Mutating a minibinder against a sugar-phosphate nucleotidyltransferase

An isoleucine on a strand near the C terminus offers a hydrophobic foothold on our target, a sugar-phosphate nucleotidyltransferase from Entomoplasmatales. The binder has 77 residues, with three helices and a short strand. All structures and binding effects here are computed, and none has been tested at the bench.

Target sequence: MINIKLLQNINLNDEWYTQKYAVKPILEFLKPNSKILCPFDTKDSEYVKVLTEAGHYILYTHIDQNKDFFTWTNEETKHFDYIISNPPFSKRKQVIEHLFTLGKPFVMLMPLVSITLKPIREKIAQCELLVFDKIIKFISNNGMICKNPPSETAYICHNVLPYQIMYRKLEE

Starting binder: MTPTDREFAALRRQYAGDPEMLDIIRRERNVDLFVRRVRKLAREAGADETDGLVAIAKKGQNPYLALLRLAAEMAAE

A model of the two together, with the target as the first chain:
């Protein structure tokens, strides 16, 4: 049975870690050797690892490093080419609002239902969606694969994809 | 009715009288319908990726335009 409240109310202390196979599909859309901010990631994040291996320059920050994404300013972010992450699902509205305030191209893995929320819905013409052939399986805080994620996820992008809706097959 | 359709119907019955929850259920169902349609159109068109769908649309086959319409509907209230 689907638990709608779980789909909307992910615990603030509960993080879902993206597997490598779900990061790799974004590589083809990035300019080579880009400066990338990963504001919800540590050195162990697959975003940091995959993007670094592809030749990008990554600054990763996480709340445990006392740098809160919501305190980054336009001046502090102006030199990045992209902001890329899997943000906490419980904060997806505030993350998107701040991202549009910053104005940088971004790639955010989020529940696809997020496009029905006002900050994204109102700017949908400025967004692009990368949708997959199957459900992305995340790794929980326990290191276990979550086979039933709370919602269908997609990459919600801004000024990154060549088409407003992109479709790709995942290579697990 | 598919298993997903049965689950949404059960949720609508469970939360009958709760307009906020019914709105959430409606939005989640719209996402599920959209995702199923994206995957179905790609399969029917024989296009494994969007670039193939766009090429087909340029030749007078319009599965990509169908996807754009569904995304607009999903984003609407």
């Amino acid at each position: 049975m689907i638990n709608i409240k779980l789909l909307q109310n992910i615990n603030l202390n509960d993080e879902w870690y993206t597997q490598k196979y779900a990061v790799k599909p974004i590589l083809e859309f990035l300019k080579p050797n880009s400066k990338i901010l990963c504001p919800f990631d540590t050195k162990d994040s697959e975003y940091v690892k995959v993007l670094t291996e592809a030749g990008h320059y990554i600054l990763y920050t996480h709340i445990d490093q006392n740098k809160d994404f919501f305190t980054w300013t336009n001046e502090e972010t102006k030199h990045f080419d992209y902001i890329i992450s899997n943000p906490p699902f419980s904060k997806r509205k505030q993350v998107i609002e701040h991202l549009f305030t910053l104005g940088k191209p971004f790639v955010m893995l989020m529940p696809l239902v997020s496009i029905t929320l006002k900050p994204i819905r109102e700017k949908i013409a400025q967004c692009e969606l990368l949708v997959f052939d199957k459900i992305i399986k995340f790794i929980s805080n326990n290191g276990m694969i979550c086979k039933n994620p709370p919602s269908e996820t997609a990459y919600i992008c801004h000024n990154v994809l060549p088409y407003q809706i992109m479709y790709r097959k995942l290579e697990e | 009715m598919t298993p997903t359709d049965r689950e949404f119907a059960a949720l609508r019955r469970q939360y009958a009288g709760d307009p906020e929850m019914l709105d959430i259920i409606r939005r989640e169902r719209n996402v599920d319908l959209f995702v199923r349609r994206v995957r179905k159109l790609a399969r029917e068109a024989g296009a494994d990726e969007t670039d193939g769908l766009v090429a087909i649309a340029k030749k007078g086959q319009n599965p990509y335009l169908a996807l754009l319409r569904l995304a607009a509907e999903m984003a609407a209230e």

That isoleucine, target I165, initially touches binder F34 and Y64. Each variant is compared with the parent, meaning the best design so far.

1. The mutation is N to D at position 62, in the loop before helix 3, where the asparagine has no stable target contact. Against the parent, this variant wins on predicted affinity by a wide margin and becomes the new parent. Binder D62 rests on target A125, binder F34 reaches target V131, and binder A57 forms backbone hydrogen bonds with target Q164 and I165, although binder T50 loses its backbone pairing with target Y167. The aspartate probably settles the loop in a way that aligns the neighboring strand.

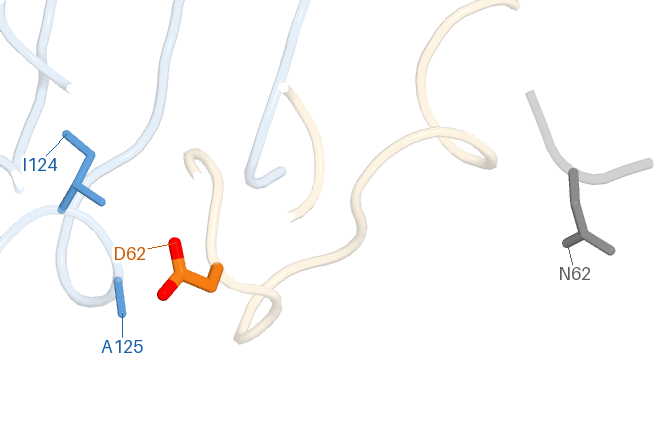
N to D at position 62 beside target I124 and A125, with the old binder laid onto the new pose, the old side chain gray, the new one orange and the target blue. Here and below, any dashes link polar atoms that lie close in one sampled model; a bond that most other predictions lack is treated as absent in the text.

2. Two mutations come together: T to R at position 4 in helix 1, and L to E at position 65 in helix 3. The threonine grazes target M1, while the leucine has no lasting contact. Predicted affinity is higher than the parent's, and both are carried forward. Binder R4 lies against target I2, and binder E65 stays off the interface. The arginine's reach may help, as may a more polar helix surface, but the effects cannot be separated.

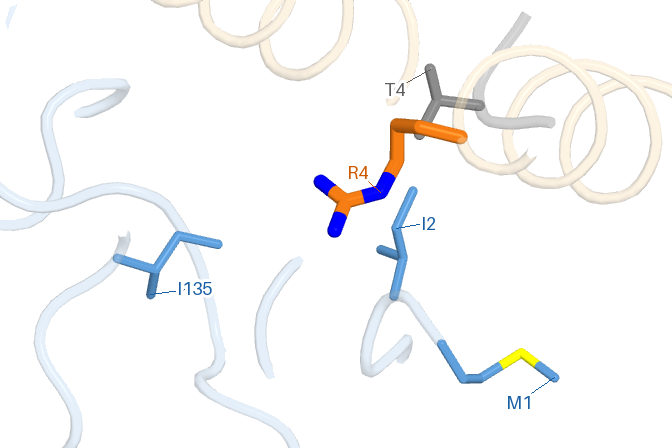
T to R at position 4, with target M1, I2 and I135.

3. This variant combines I to F at position 56, in the strand, with P to S at position 63, in helix 3. The isoleucine touches target I165, and the proline sits against target I124, L129 and Q164. I'd call the pair a heavy loser for predicted binding, so the parent stays. Neither new residue holds a contact, and the binder shifts. Either the larger ring or the missing proline could spoil the fit.

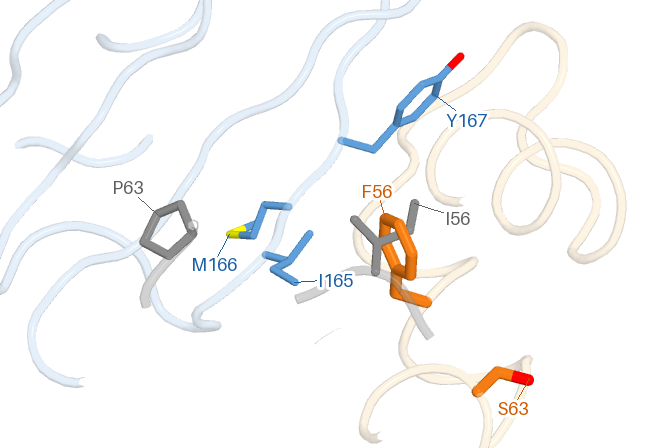
I to F at position 56 and P to S at position 63, with target I165, M166 and Y167.

4. The mutation is K to F at loop position 59. The lysine lies against target E128, P162 and Y163, forms a salt bridge with E128, and hydrogen-bonds to the backbone of target L161. With phenylalanine, the modeled binder appears to bind far less tightly. The ring finds no steady partner, and binder A57 leaves target I165. This spot seems to suit a flexible chain with a charged tip.

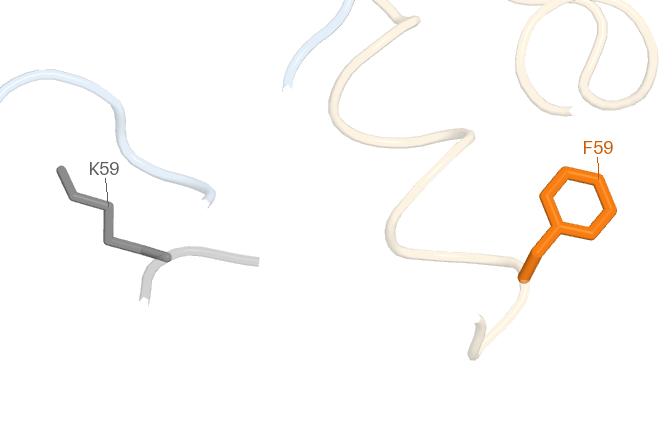
K to F at position 59, with the old binder laid onto the new pose.

5. In the strand, A to R at position 57 replaces a small residue touching target I165. Binding is expected to decrease relative to the parent. The arginine leans on target Y163 and Q164 instead, while binder K59 loses its packing against target E128 and Y163. A second long, positive side chain may compete with that lysine.

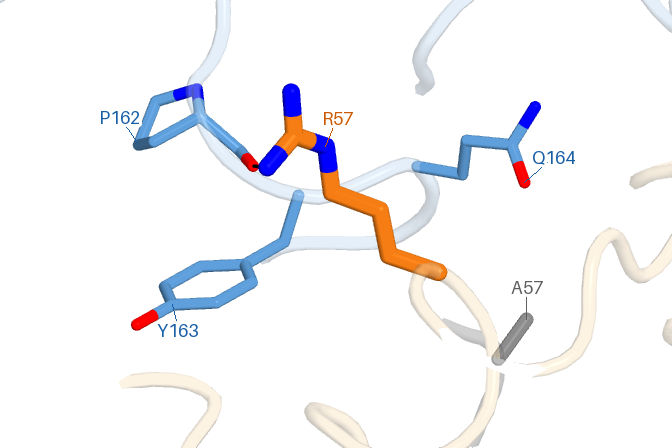
A to R at position 57, with target P162, Y163 and Q164.

6. Here K to Y at loop position 58 accompanies Y to N at position 64 in helix 3. The lysine brushes target Q164, and the original tyrosine rests on target T116 and R121. The modeled complex suggests that the pair greatly loosens binding. Binder Y58 has no stable contact, binder N64 makes a backbone hydrogen bond to target Q164, and in the shifted pose binder I56 and A57 leave target I165. I suspect the lost ring at 64, though neither mutation is tested alone.

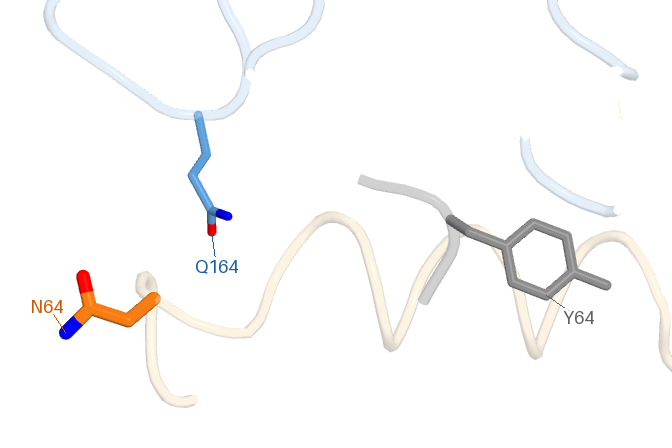
Y to N at position 64, with target Q164.

7. K to Y at position 59 again replaces the lysine that engages target E128, L161, P162 and Y163. Against the parent, this variant loses heavily on predicted affinity. The tyrosine makes no lasting contact, and binder G60 loses its backbone hydrogen bond to target Q164. Since phenylalanine fares similarly, a ring apparently cannot stand in for the lysine, even with a hydroxyl.

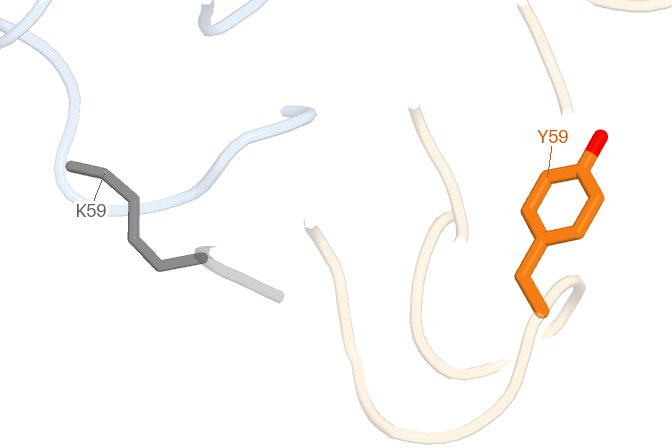
K to Y at position 59, with the old binder laid onto the new pose.

8. In the same loop, Q to Y at position 61 changes a residue that only skims target Q164. Computed affinity is much lower than the parent's. The tyrosine finds no partner and the binder moves, losing contacts from helix 2 to target T116, V131 and Y167. The glutamine's own light contact hardly explains this, so loop shape may be involved.

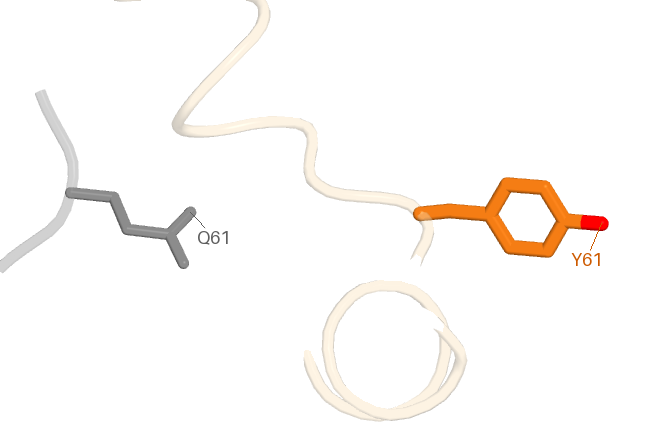
Q to Y at position 61, with the old binder laid onto the new pose.

9. The mutation is R to F at position 39 in helix 2. The arginine hydrogen-bonds to the backbone of target F132 and D133, lies along target D133 and K134, and forms a salt bridge with target E152. I'd call this a big loser for predicted binding. The model cannot place the binder reliably, so new contacts cannot be read. Phenylalanine can make none of those polar bonds, which is the likely cause.

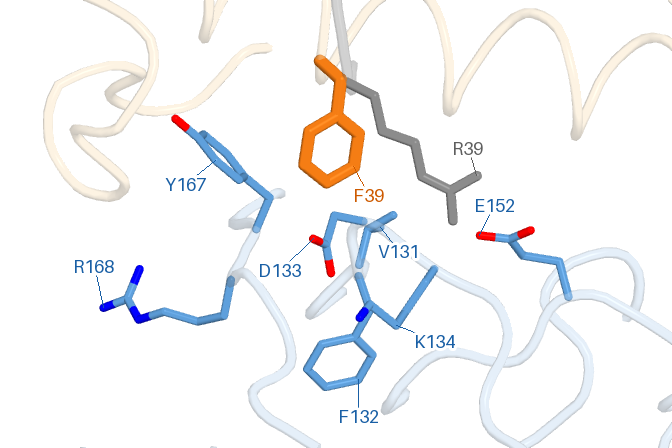
R to F at position 39, with target residues including F132, D133, K134 and E152.

10. D to A at position 62 trims the loop residue that touches target A125. With alanine, the binder is predicted to hold on far less tightly. That contact disappears, the pose changes, and binder I56 and A57 come off target I165. Aspartate outperforms both asparagine and alanine, which suggests that its charge matters, although no salt bridge to the target accounts for it.

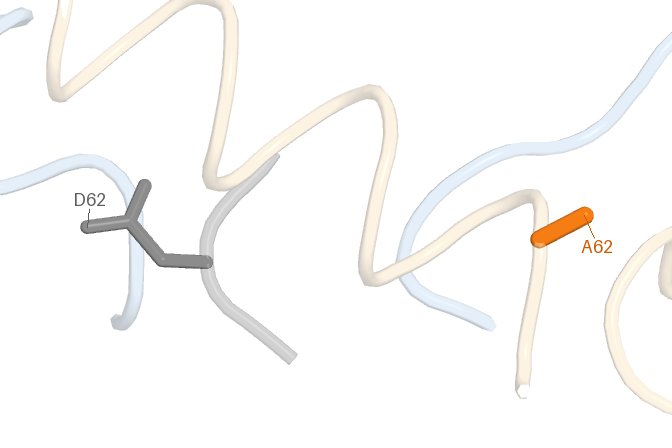
D to A at position 62, with the old binder laid onto the new pose.

11. G to L at position 52 adds a side chain just before the strand, where the glycine has no steady target contact. Binding is expected to fall sharply relative to the parent, and no trustworthy pose emerges. The contacts offer no explanation; perhaps the loop needs glycine's backbone freedom or small size.

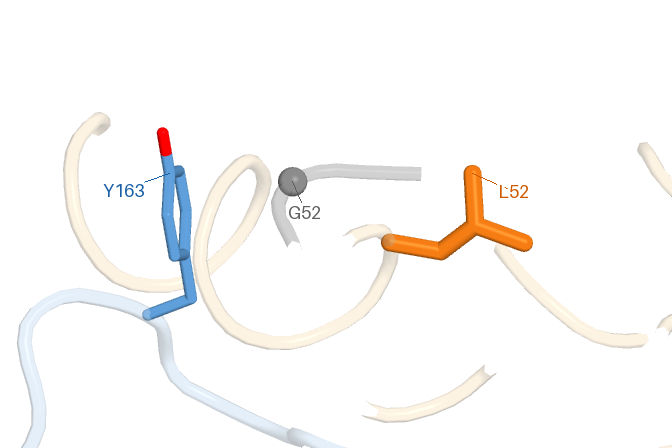
G to L at position 52 near target Y163, with the variant laid onto the parent's pose.

12. P to K at position 63 replaces the ring that meets target I124, L129 and Q164 at the start of helix 3. The modeled complex suggests much looser binding than the parent's. The lysine holds no contact and the binder shifts, as in the serine-containing variant. Proline probably both fits this largely hydrophobic patch and stiffens the entry to the helix.

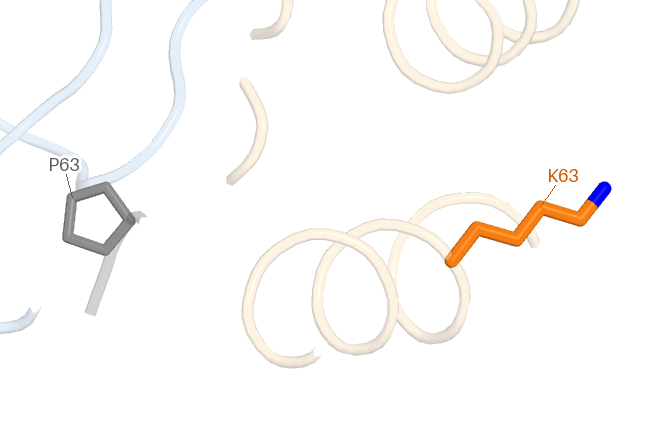
P to K at position 63, with the old binder laid onto the new pose.

13. D to Y at loop position 51 replaces the salt-bridge partner of target R168. Against the parent, this variant loses by a wide margin on computed affinity. The tyrosine merely grazes target I165, while binder F34 leaves target V131 and binder D62 leaves target A125. The charge pair may help hold this loop in place.

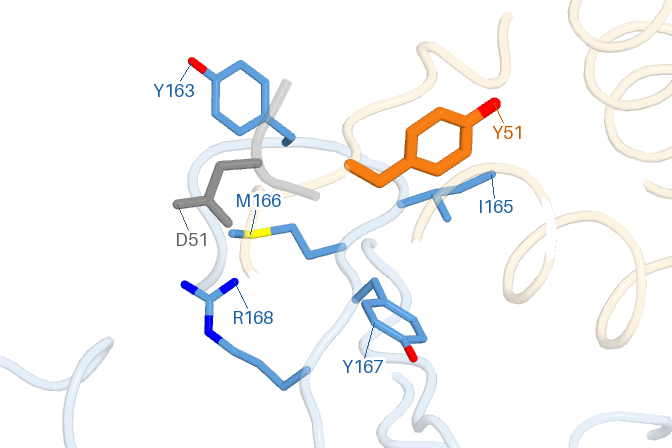
D to Y at position 51, with target residues including I165 and R168.

14. R to E at position 39 reverses the charge facing target F132, D133, K134 and E152. Predicted affinity is far lower than the parent's. The glutamate touches target Y167 and keeps none of the arginine's bonds. Repulsion from the target's two acids may contribute, but the phenylalanine result suggests that losing the arginine is costly in itself.

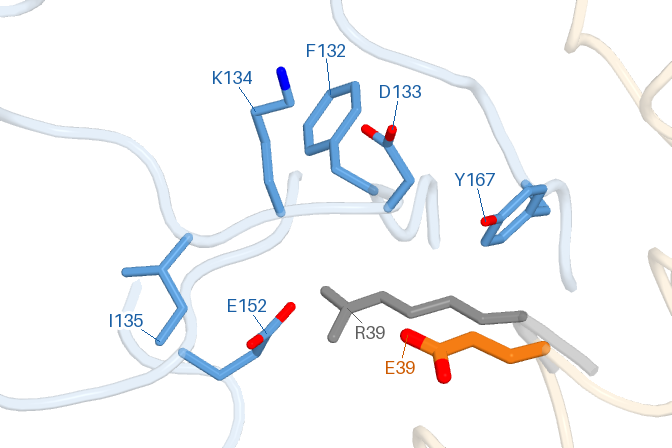
R to E at position 39, with target residues including D133, E152 and Y167.

15. L to P at position 67 changes a helix 3 residue lying against target I115. I'd call it a major loser for modeled binding. The proline only brushes target Q164 and I165, and the binder is displaced, with its K59 no longer resting on target E128. Proline within a helix probably distorts it, besides removing the leucine's hydrophobic contact.

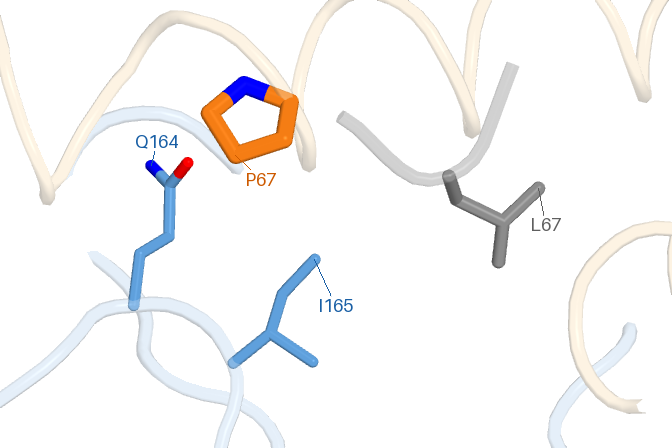
L to P at position 67, with target Q164 and I165.

16. A to E at position 57 returns to the strand alanine that touches target I165. With glutamate, the modeled binder appears to bind more tightly, and the mutation is kept. Binder E57 retains that contact and makes backbone hydrogen bonds with target Q164 and I165, while binder Q61 gains one to target Q164. These bonds involve the main chain, so the side chain's role is probably indirect. Unlike arginine, an acid may sit comfortably near binder K59.

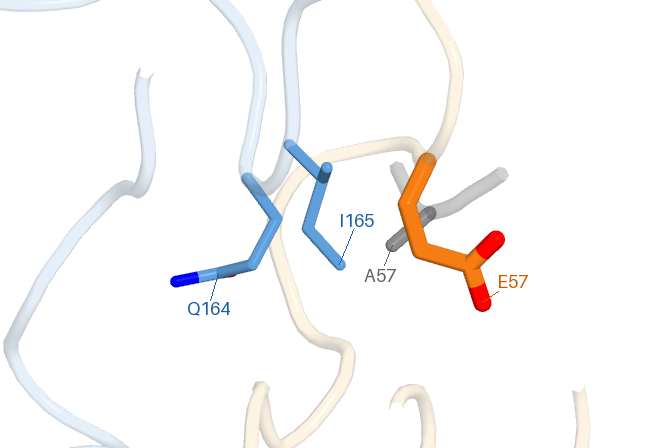
A to E at position 57, with target Q164 and I165.

The best design is variant 16, which is predicted to bind far better than the start and has a confidently modeled interface. It carries T to R at position 4, A to E at 57, N to D at 62 and L to E at 65.

Final binder: MTPRDREFAALRRQYAGDPEMLDIIRRERNVDLFVRRVRKLAREAGADETDGLVAIEKKGQDPYEALLRLAAEMAAE

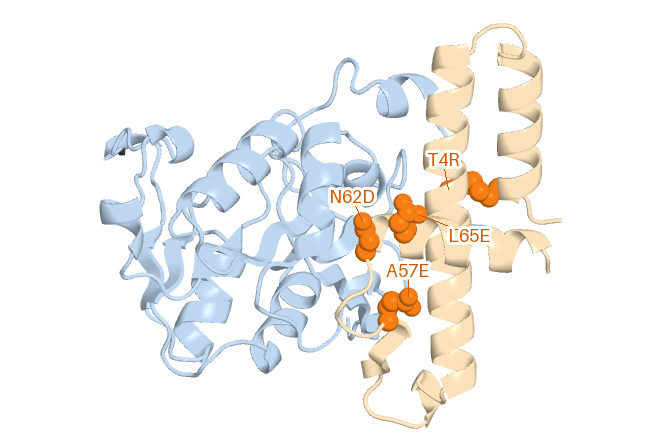
The final complex, with the target pale blue, the binder pale orange and side chains that differ from the start as orange spheres.

The predictions favor a binder whose strand, at positions 54 to 57, pairs with the target backbone from Q164 to Y167. Hydrophobic side chains surround that pairing: binder F34 and I56 on target I165, binder P63 on target I124 and L129, and binder Y64 and L67 on target I115. The favored polar anchors are arginine at 39, facing target E152 and the nearby backbone, and lysine at 59, reaching target E128 and L161. Acids are preferred at binder positions 51, 57 and 62, and glycine at 52, while binder R4 and E65 are supported only as a pair. The models argue against aromatic rings at 39, 51, 59 and 61, an acid at 39, a positive side chain at 57 or 63, and proline at 67. They also suggest caution throughout the loops flanking the strand, where even residues with little target contact can be costly to replace.